# Designing a minibinder against a bacterial GrpB family protein

The starting design is a 65-residue, three-helix minibinder that lies against a bacterial GrpB family protein. All structures here are models, and all binding outcomes are predictions drawn from them.

Target: METLEAKIARVVKEEVAVVPYDPRWPAMFAEERRHLLSCLPHDLVGRIEHFGSTAVPGLAAKPIVDILVEVTSLDATRQRIVPILEAQGYDYFWRPSWGDDTPPFYAWFIKRDMNGDRTHHIHMVEAHFEHWDRLKFRDYLIAHPDVAREYGELKLRLSHAHHDDRVSYTAAKGDFIKRVTGKAKGERTPP

Starting binder: GSFADRISDKEREEYIKAMRVMIKKMSKKEEKEFQKKIDKAEKKGDKRKIIFLYDLLLYLVVIDF

A model of the two together, with the target as the first chain:
Amino acid sequence: METLEAKIARVVKEEVAVVPYDPRWPAMFAEERRHLLSCLPHDLVGRIEHFGSTAVPGLAAKPIVDILVEVTSLDATRQRIVPILEAQGYDYFWRPSWGDDTPPFYAWFIKRDMNGDRTHHIHMVEAHFEHWDRLKFRDYLIAHPDVAREYGELKLRLSHAHHDDRVSYTAAKGDFIKRVTGKAKGERTPP
Amino acid sequence: GSFADRISDKEREEYIKAMRVMIKKMSKKEEKEFQKKIDKAEKKGDKRKIIFLYDLLLYLVVIDF
Repeated sequence: METLEAKIARVVKEEVAVVPYDPRWPAMFAEERRHLLSCLPHDLVGRIEHFGSTAVPGLAAKPIVDILVEVTSLDATRQRIVPILEAQGYDYFWRPSWGDDTPPFYAWFIKRDMNGDRTHHIHMVEAHFEHWDRLKFRDYLIAHPDVAREYGELKLRLSHAHHDDRVSYTAAKGDFIKRVTGKAKGERTPP
Repeated sequence: GSFADRISDKEREEYIKAMRVMIKKMSKKEEKEFQKKIDKAEKKGDKRKIIFLYDLLLYLVVIDF
């Protein structure tokens, strides 16, 4: 069985460039959503959402469709979902909690095409995990094309920066996401 | 309890070892700053902070929302 270290080492070698928006991305999400619903235990799976940059029309992105899946229990996910997806060739990655008492352990899968290129990242988390706020970010960018364009330009500029500054890259994007998500939460009052 | 609360010292070491592969993608300046944060957390014995710092490297290479 391939170790986590070996899986990460393989992924690290893969270069994935930011490309212009591809109108096929929503269909790739819909097809994968249908597949997941067809083979995963319905008692474990709740929301399945297209998130990340490929979910925003017109936004340049790495061509990997990010999917956020609500699961009722990460322990049950490890026992019941992971074997199903691994048998189909998905790569499973586990992640520890952030070191507080707040669950959950994060489950993450990579789906690849027949050429071995990553096509989907599937993130499975429980209902109150912080990544659910990324839907507010998504929705804000969809509603504000000027902000989405600014984000796309930021990503392109940072992607062409010297590779030695990749951590600064992630930090700069993180700061943008945090600021815009804060605006989205302040502008969106629950009904 | 959560799965994270049951991670053994061996599993923790396995995770850290896997995440260290990504250090090679950092500049020397960034690696030095990262190691400084790790050293500070190690001095305090803060195992959870150490795991958190290594997990952040994953967003550098693999996850890009």

The binder's first helix rests on the target's Leu4, Glu5 and Ile8. Its third helix runs past the target's Arg95, Trp98 and Trp108, and its tail reaches the target's Lys62 and Phe51. Each mutant is compared with the parent sequence, the best design so far, which initially is this one.

Mutant 1. What do S2I, K17Y and D64W do? Result: predicted binding is much weaker. The mutant cannot be placed reliably. It removes the charges that pair binder Lys17 with target Glu5 and binder Asp64 with target Lys173, a possible cause.

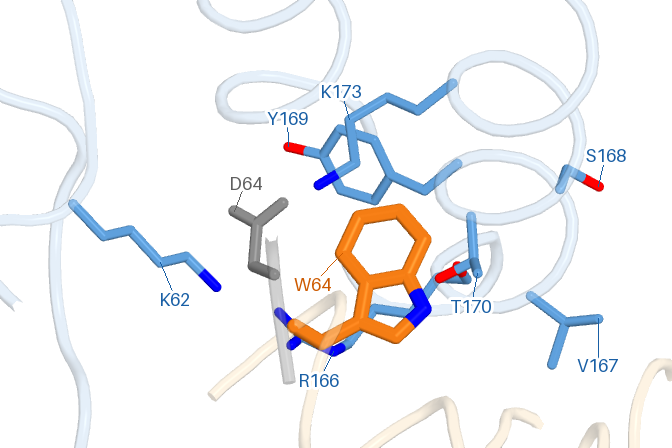
D64W overlaid on the parent's pose near target Lys62 and Lys173, with the old side chain gray, the new one orange and target residues blue. Throughout, dashed lines are the polar contacts of just the one model drawn; the text goes by what most predictions agree on, which may be fewer bonds.

Mutant 2. How do A4S, L58W and Y59L fare? Result: computed binding goes down sharply. In the parent's third helix, Leu58 leans on target Arg95, and Tyr59 hydrogen-bonds to target Arg95 and His131. Leucine cannot make those bonds and tryptophan may crowd the site, but no dependable pose emerges to check.

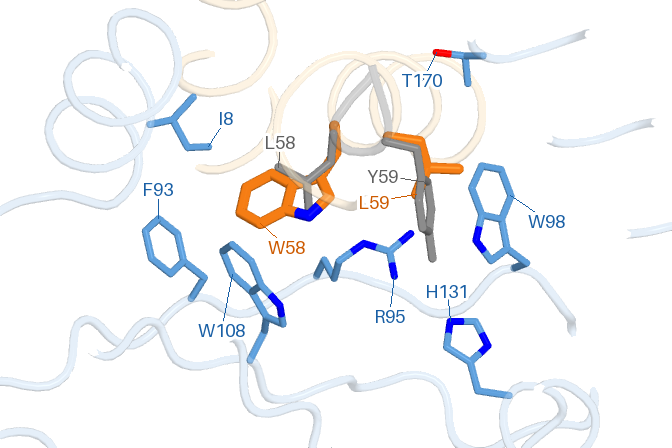
L58W and Y59L with target Phe93, Arg95, Trp108 and His131.

Mutant 3. What about F3Y, E30M and I63T? Result: this is a far poorer predicted binder. The parent's Phe3 meets target Arg78, its Glu30 meets target Val167, and its Ile63 grazes target Arg95. The mutant's position is uncertain, leaving the drop unexplained.

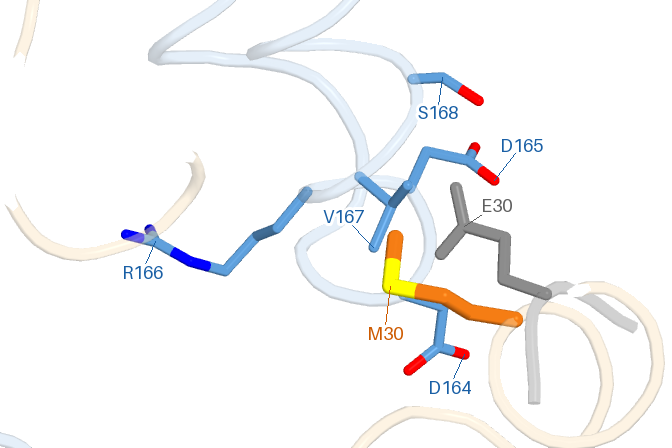
E30M overlaid on the parent's pose near target Arg166 and Val167.

Mutant 4. What follows from I7L, L60V and F65Y? Result: the mutant is predicted to bind more weakly. Binder Leu7 keeps target Pro96 but loses Phe105, and the shorter Val60 gives up target Arg166 and Val167. The terminal Tyr65 hydrogen-bonds to target His131, apparently too little compensation for the lost packing.

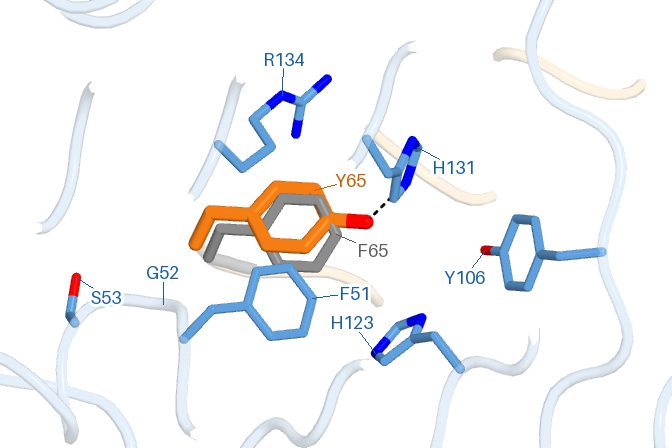
F65Y with target Phe51, Ser53, His131 and Arg134.

Mutant 5. And E11K, L60F and F65M? Result: the combination is predicted to weaken binding. Binder Lys11 settles against target Trp94, while Phe60 trades target Arg166 and Val167 for Thr170. Binder Met65 reaches target Ile177 but leaves Phe51, His123 and His131, so lost aromatic packing may contribute.

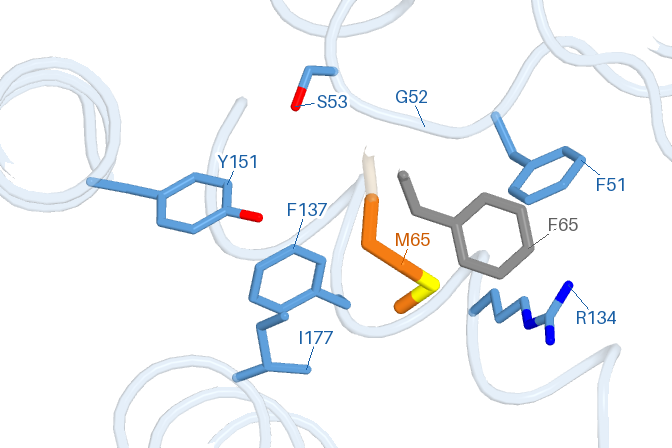
F65M with target Phe51, Ser53, Arg134 and Ile177.

Mutant 6. What happens with E11N, K17N and V62Y? Result: predicted binding is far weaker, and the pose is unresolved. The parent's Val62 fits against target Val11 and Trp108, where tyrosine may be too large. Binder Asn17 also lacks the charge to pair with target Glu5.

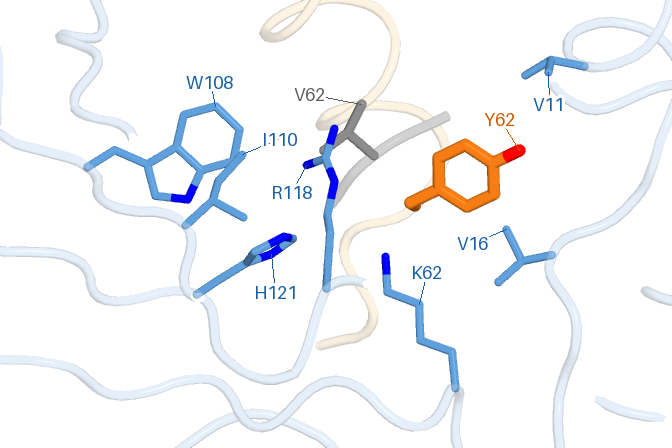
V62Y with target Val11, Trp108 and Arg118.

Mutant 7. How do K25H, R48E and L60R compare? Result: computed binding goes down. The parent's Lys25, Arg48 and Leu60 touch target Val12, Gly99 and Arg166, respectively. An arginine at binder position 60 could repel target Arg166, though the mutant's placement is too uncertain to say.

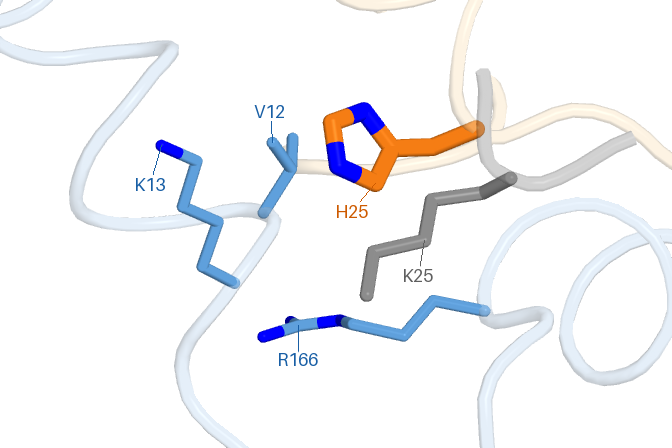
K25H with target Val12, Lys13 and Arg166.

Mutant 8. What comes of M26L, L58F and V61L? Result: the mutant is predicted to bind more tightly and becomes the parent sequence. Binder Leu58 touched only target Arg95, whereas Phe58 also reaches Phe93 and Trp108. Binder Leu26 and Leu61 only brush the target. A ring nestling among aromatic neighbors is the likeliest explanation, although the substitutions are not tested separately.

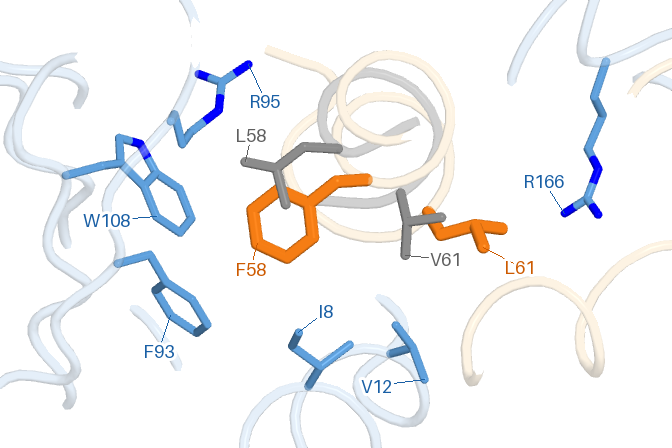
L58F and V61L with target Val12, Phe93, Arg95 and Trp108.

Mutant 9. What is the effect of E30R, Y59Q and L61M? Result: predicted binding is weaker. Reversing the charge of Glu30, in the binder's second helix, breaks the salt bridge it now makes with target Arg166. Binder Gln59 and Met61 offer little contact, and the pose shifts, which makes blame harder to assign.

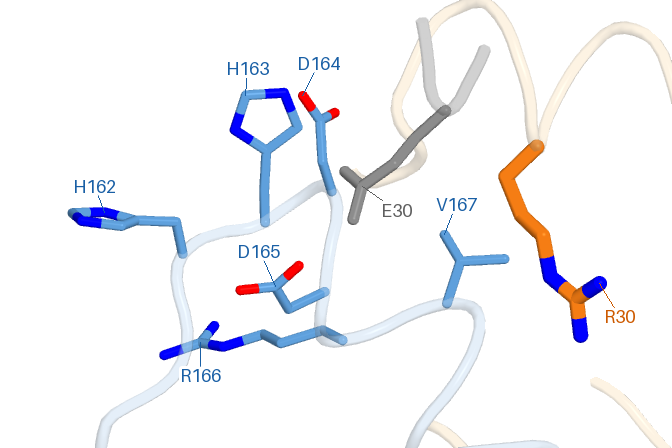
E30R with target Asp164, Arg166 and Val167.

Mutant 10. What does F65P do alone? Result: it is predicted to strengthen binding and is carried forward. The binder's last residue leaves target Phe51, His123 and Arg134 for Val16. Proline's restricted backbone may suit this alternative placement of the tail, but the contacts alone do not explain the gain.

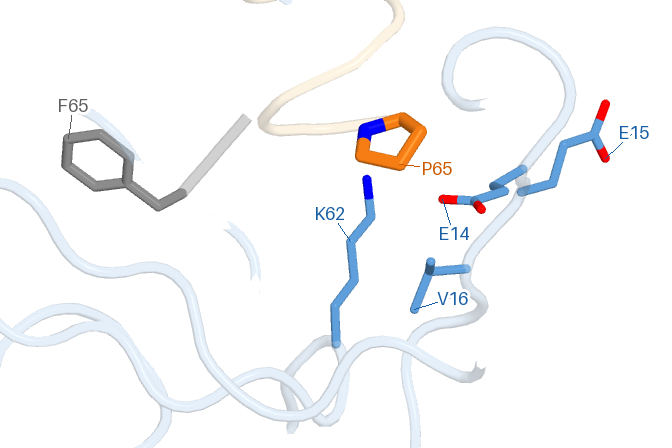
F65P with target Glu15, Val16 and Lys62, the old binder overlaid on the new pose.

Mutant 11. How about L56Y, F58R and L61R? Result: computed binding drops steeply, with no trustworthy pose. All lie in the binder's third helix. Arg58 replaces the ring that met target Phe93 and Trp108 with a positive charge, plausibly unwelcome beside target Arg95. Binder Arg61 could likewise repel target Arg166.

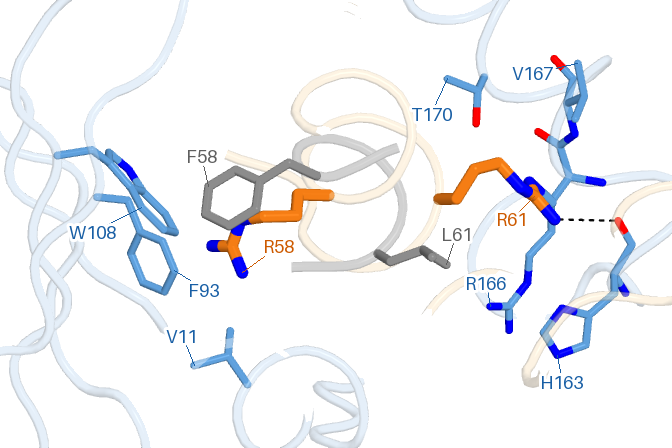
F58R and L61R with target Phe93, Trp108 and Arg166.

Mutant 12. What does D55N change? Result: the mutant is a poorer predicted binder. In the binder's third helix, Asn55 still touches target Pro96, but the salt bridge to target Arg95 disappears. Asparagine is nearly the same shape as aspartate, so this lone substitution suggests that the charge matters.

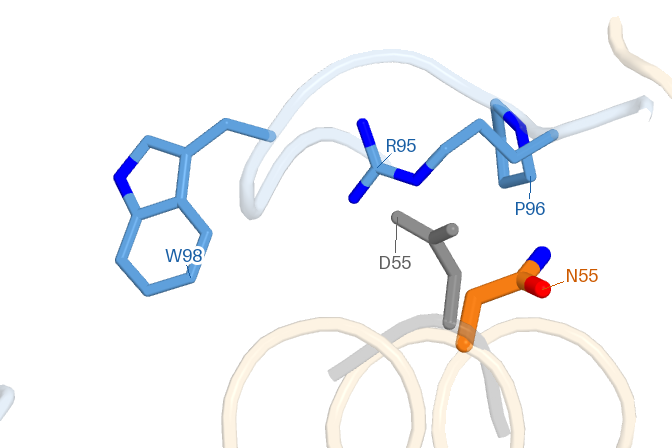
D55N with target Arg95, Pro96 and Trp98.

Mutant 13. Where do A18E, V21E and I63Q lead? Result: the mutant is predicted to bind much more weakly, and its pose is undetermined. The parent's Ala18 and Val21 both touch target Glu5, which would probably repel glutamates. Binder Gln63 also puts a polar group where isoleucine lay against target Arg95 and Trp108.

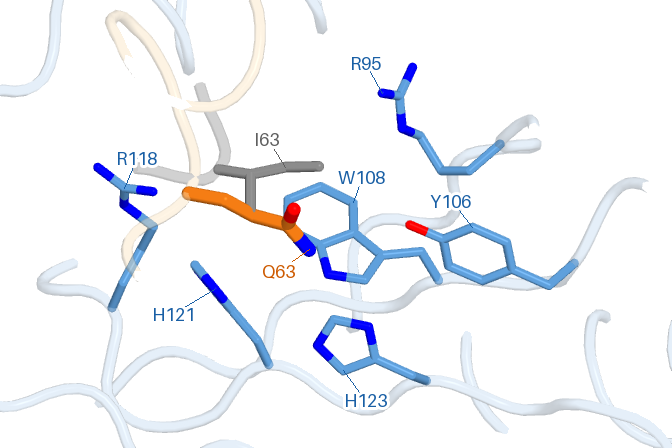
I63Q with target Arg95, Tyr106 and Trp108.

Mutant 14. What do I7V, I63L and D64S bring? Result: predicted binding is weaker. Binder Val7 gains firmer contact with target Trp94, while Leu63 keeps target Trp108 but loses Arg95. Binder Ser64 exchanges salt bridges with target Lys62 and Lys173 for a hydrogen bond to Thr170, probably a poor trade.

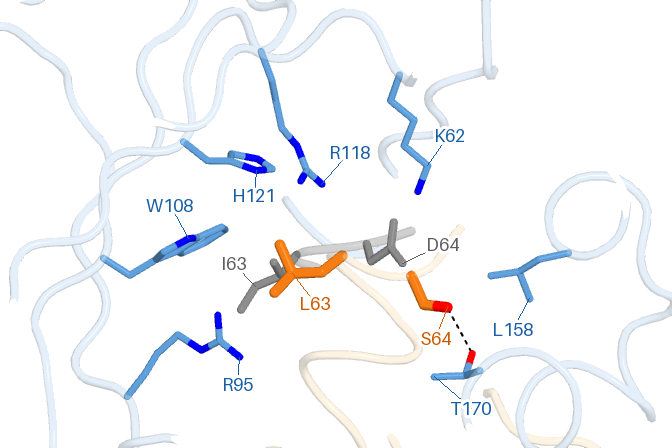
I63L and D64S with target Lys62, Arg95, Trp108 and Thr170.

Mutant 15. How do V21L, I51Q and D64E turn out? Result: computed binding goes down. The pose shifts, and binder Leu21 loses target Ile8, while Gln51 stays on target Pro96. The longer Glu64 keeps the salt bridge to target Lys173 but not Lys62, so reach may matter as well as charge.

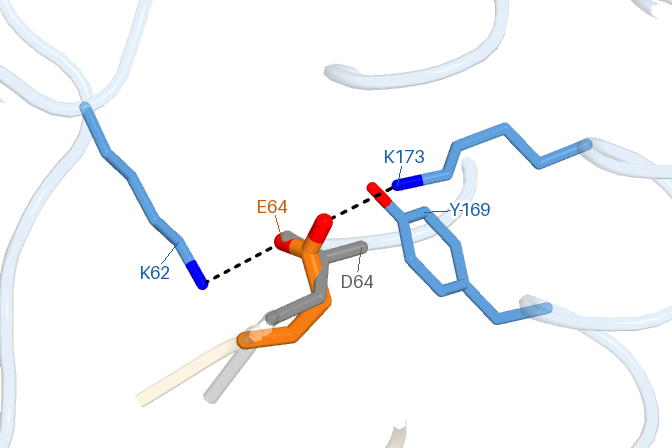
D64E with target Lys62, Tyr169 and Lys173.

Mutant 16. What happens with R6Y, R12Q and Y59D? Result: predicted binding is stronger, and the substitutions are kept. In the binder's opening loop, Arg6 made no lasting contact, but Tyr6 lies along the target's Thr102 to Phe105. Binder Asp59 forms a salt bridge with target Arg95, which Tyr59 only skimmed in the parent. Binder position 12 stays clear of the target. Either new interaction could account for the gain.

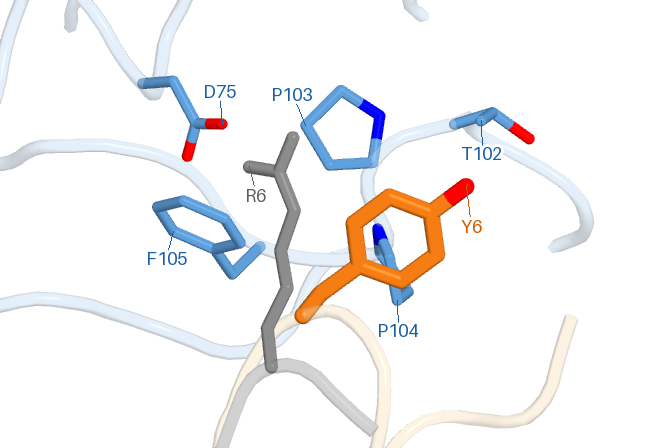
R6Y with target Thr102, Pro103, Pro104 and Phe105.

Mutant 16 is the best design overall, combining R6Y, R12Q, M26L, L58F, Y59D, V61L and F65P. It is predicted to bind far more tightly than the starting design, and its interface is modeled with confidence.

Final binder: GSFADYISDKEQEEYIKAMRVMIKKLSKKEEKEFQKKIDKAEKKGDKRKIIFLYDLLFDLLVIDP

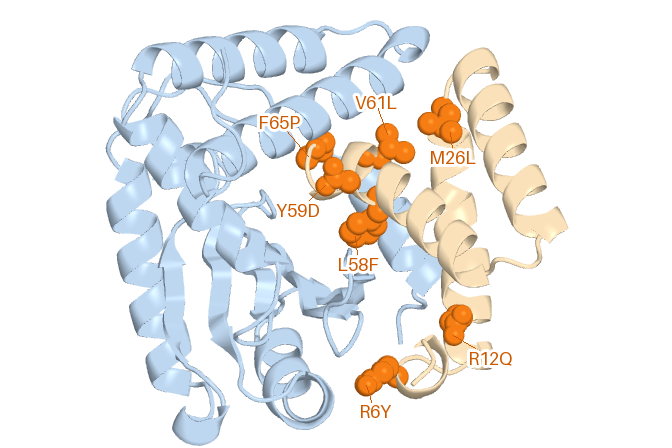
The final complex, with the target pale blue, the binder pale orange and side chains that differ from the start as orange spheres.

So what does this target want? The predictions favor acidic side chains facing its basic ones: binder Asp55 and Asp59 at target Arg95, Asp64 at target Lys62 and Lys173, and Glu30 at target Arg166. They also favor well-fitted rings, with binder Phe58 against target Phe93 and Trp108, and Tyr6 along the target's Pro103 and Pro104. Compact nonpolar residues at binder positions 18 and 21 suit the target's first helix, as binder Val62 and Ile63 suit target Trp108. Leucine is preferred at binder position 60, and proline at 65.

The models argue against removing those acidic charges, placing glutamates near target Glu5, or putting arginines at binder positions 58, 60 and 61. Extra bulk also looks risky, as with tryptophan at binder position 58 or tyrosine at 62. Only Asp55 and Pro65 are supported by single substitutions; the other preferences are inferred from combined changes and modeled contacts.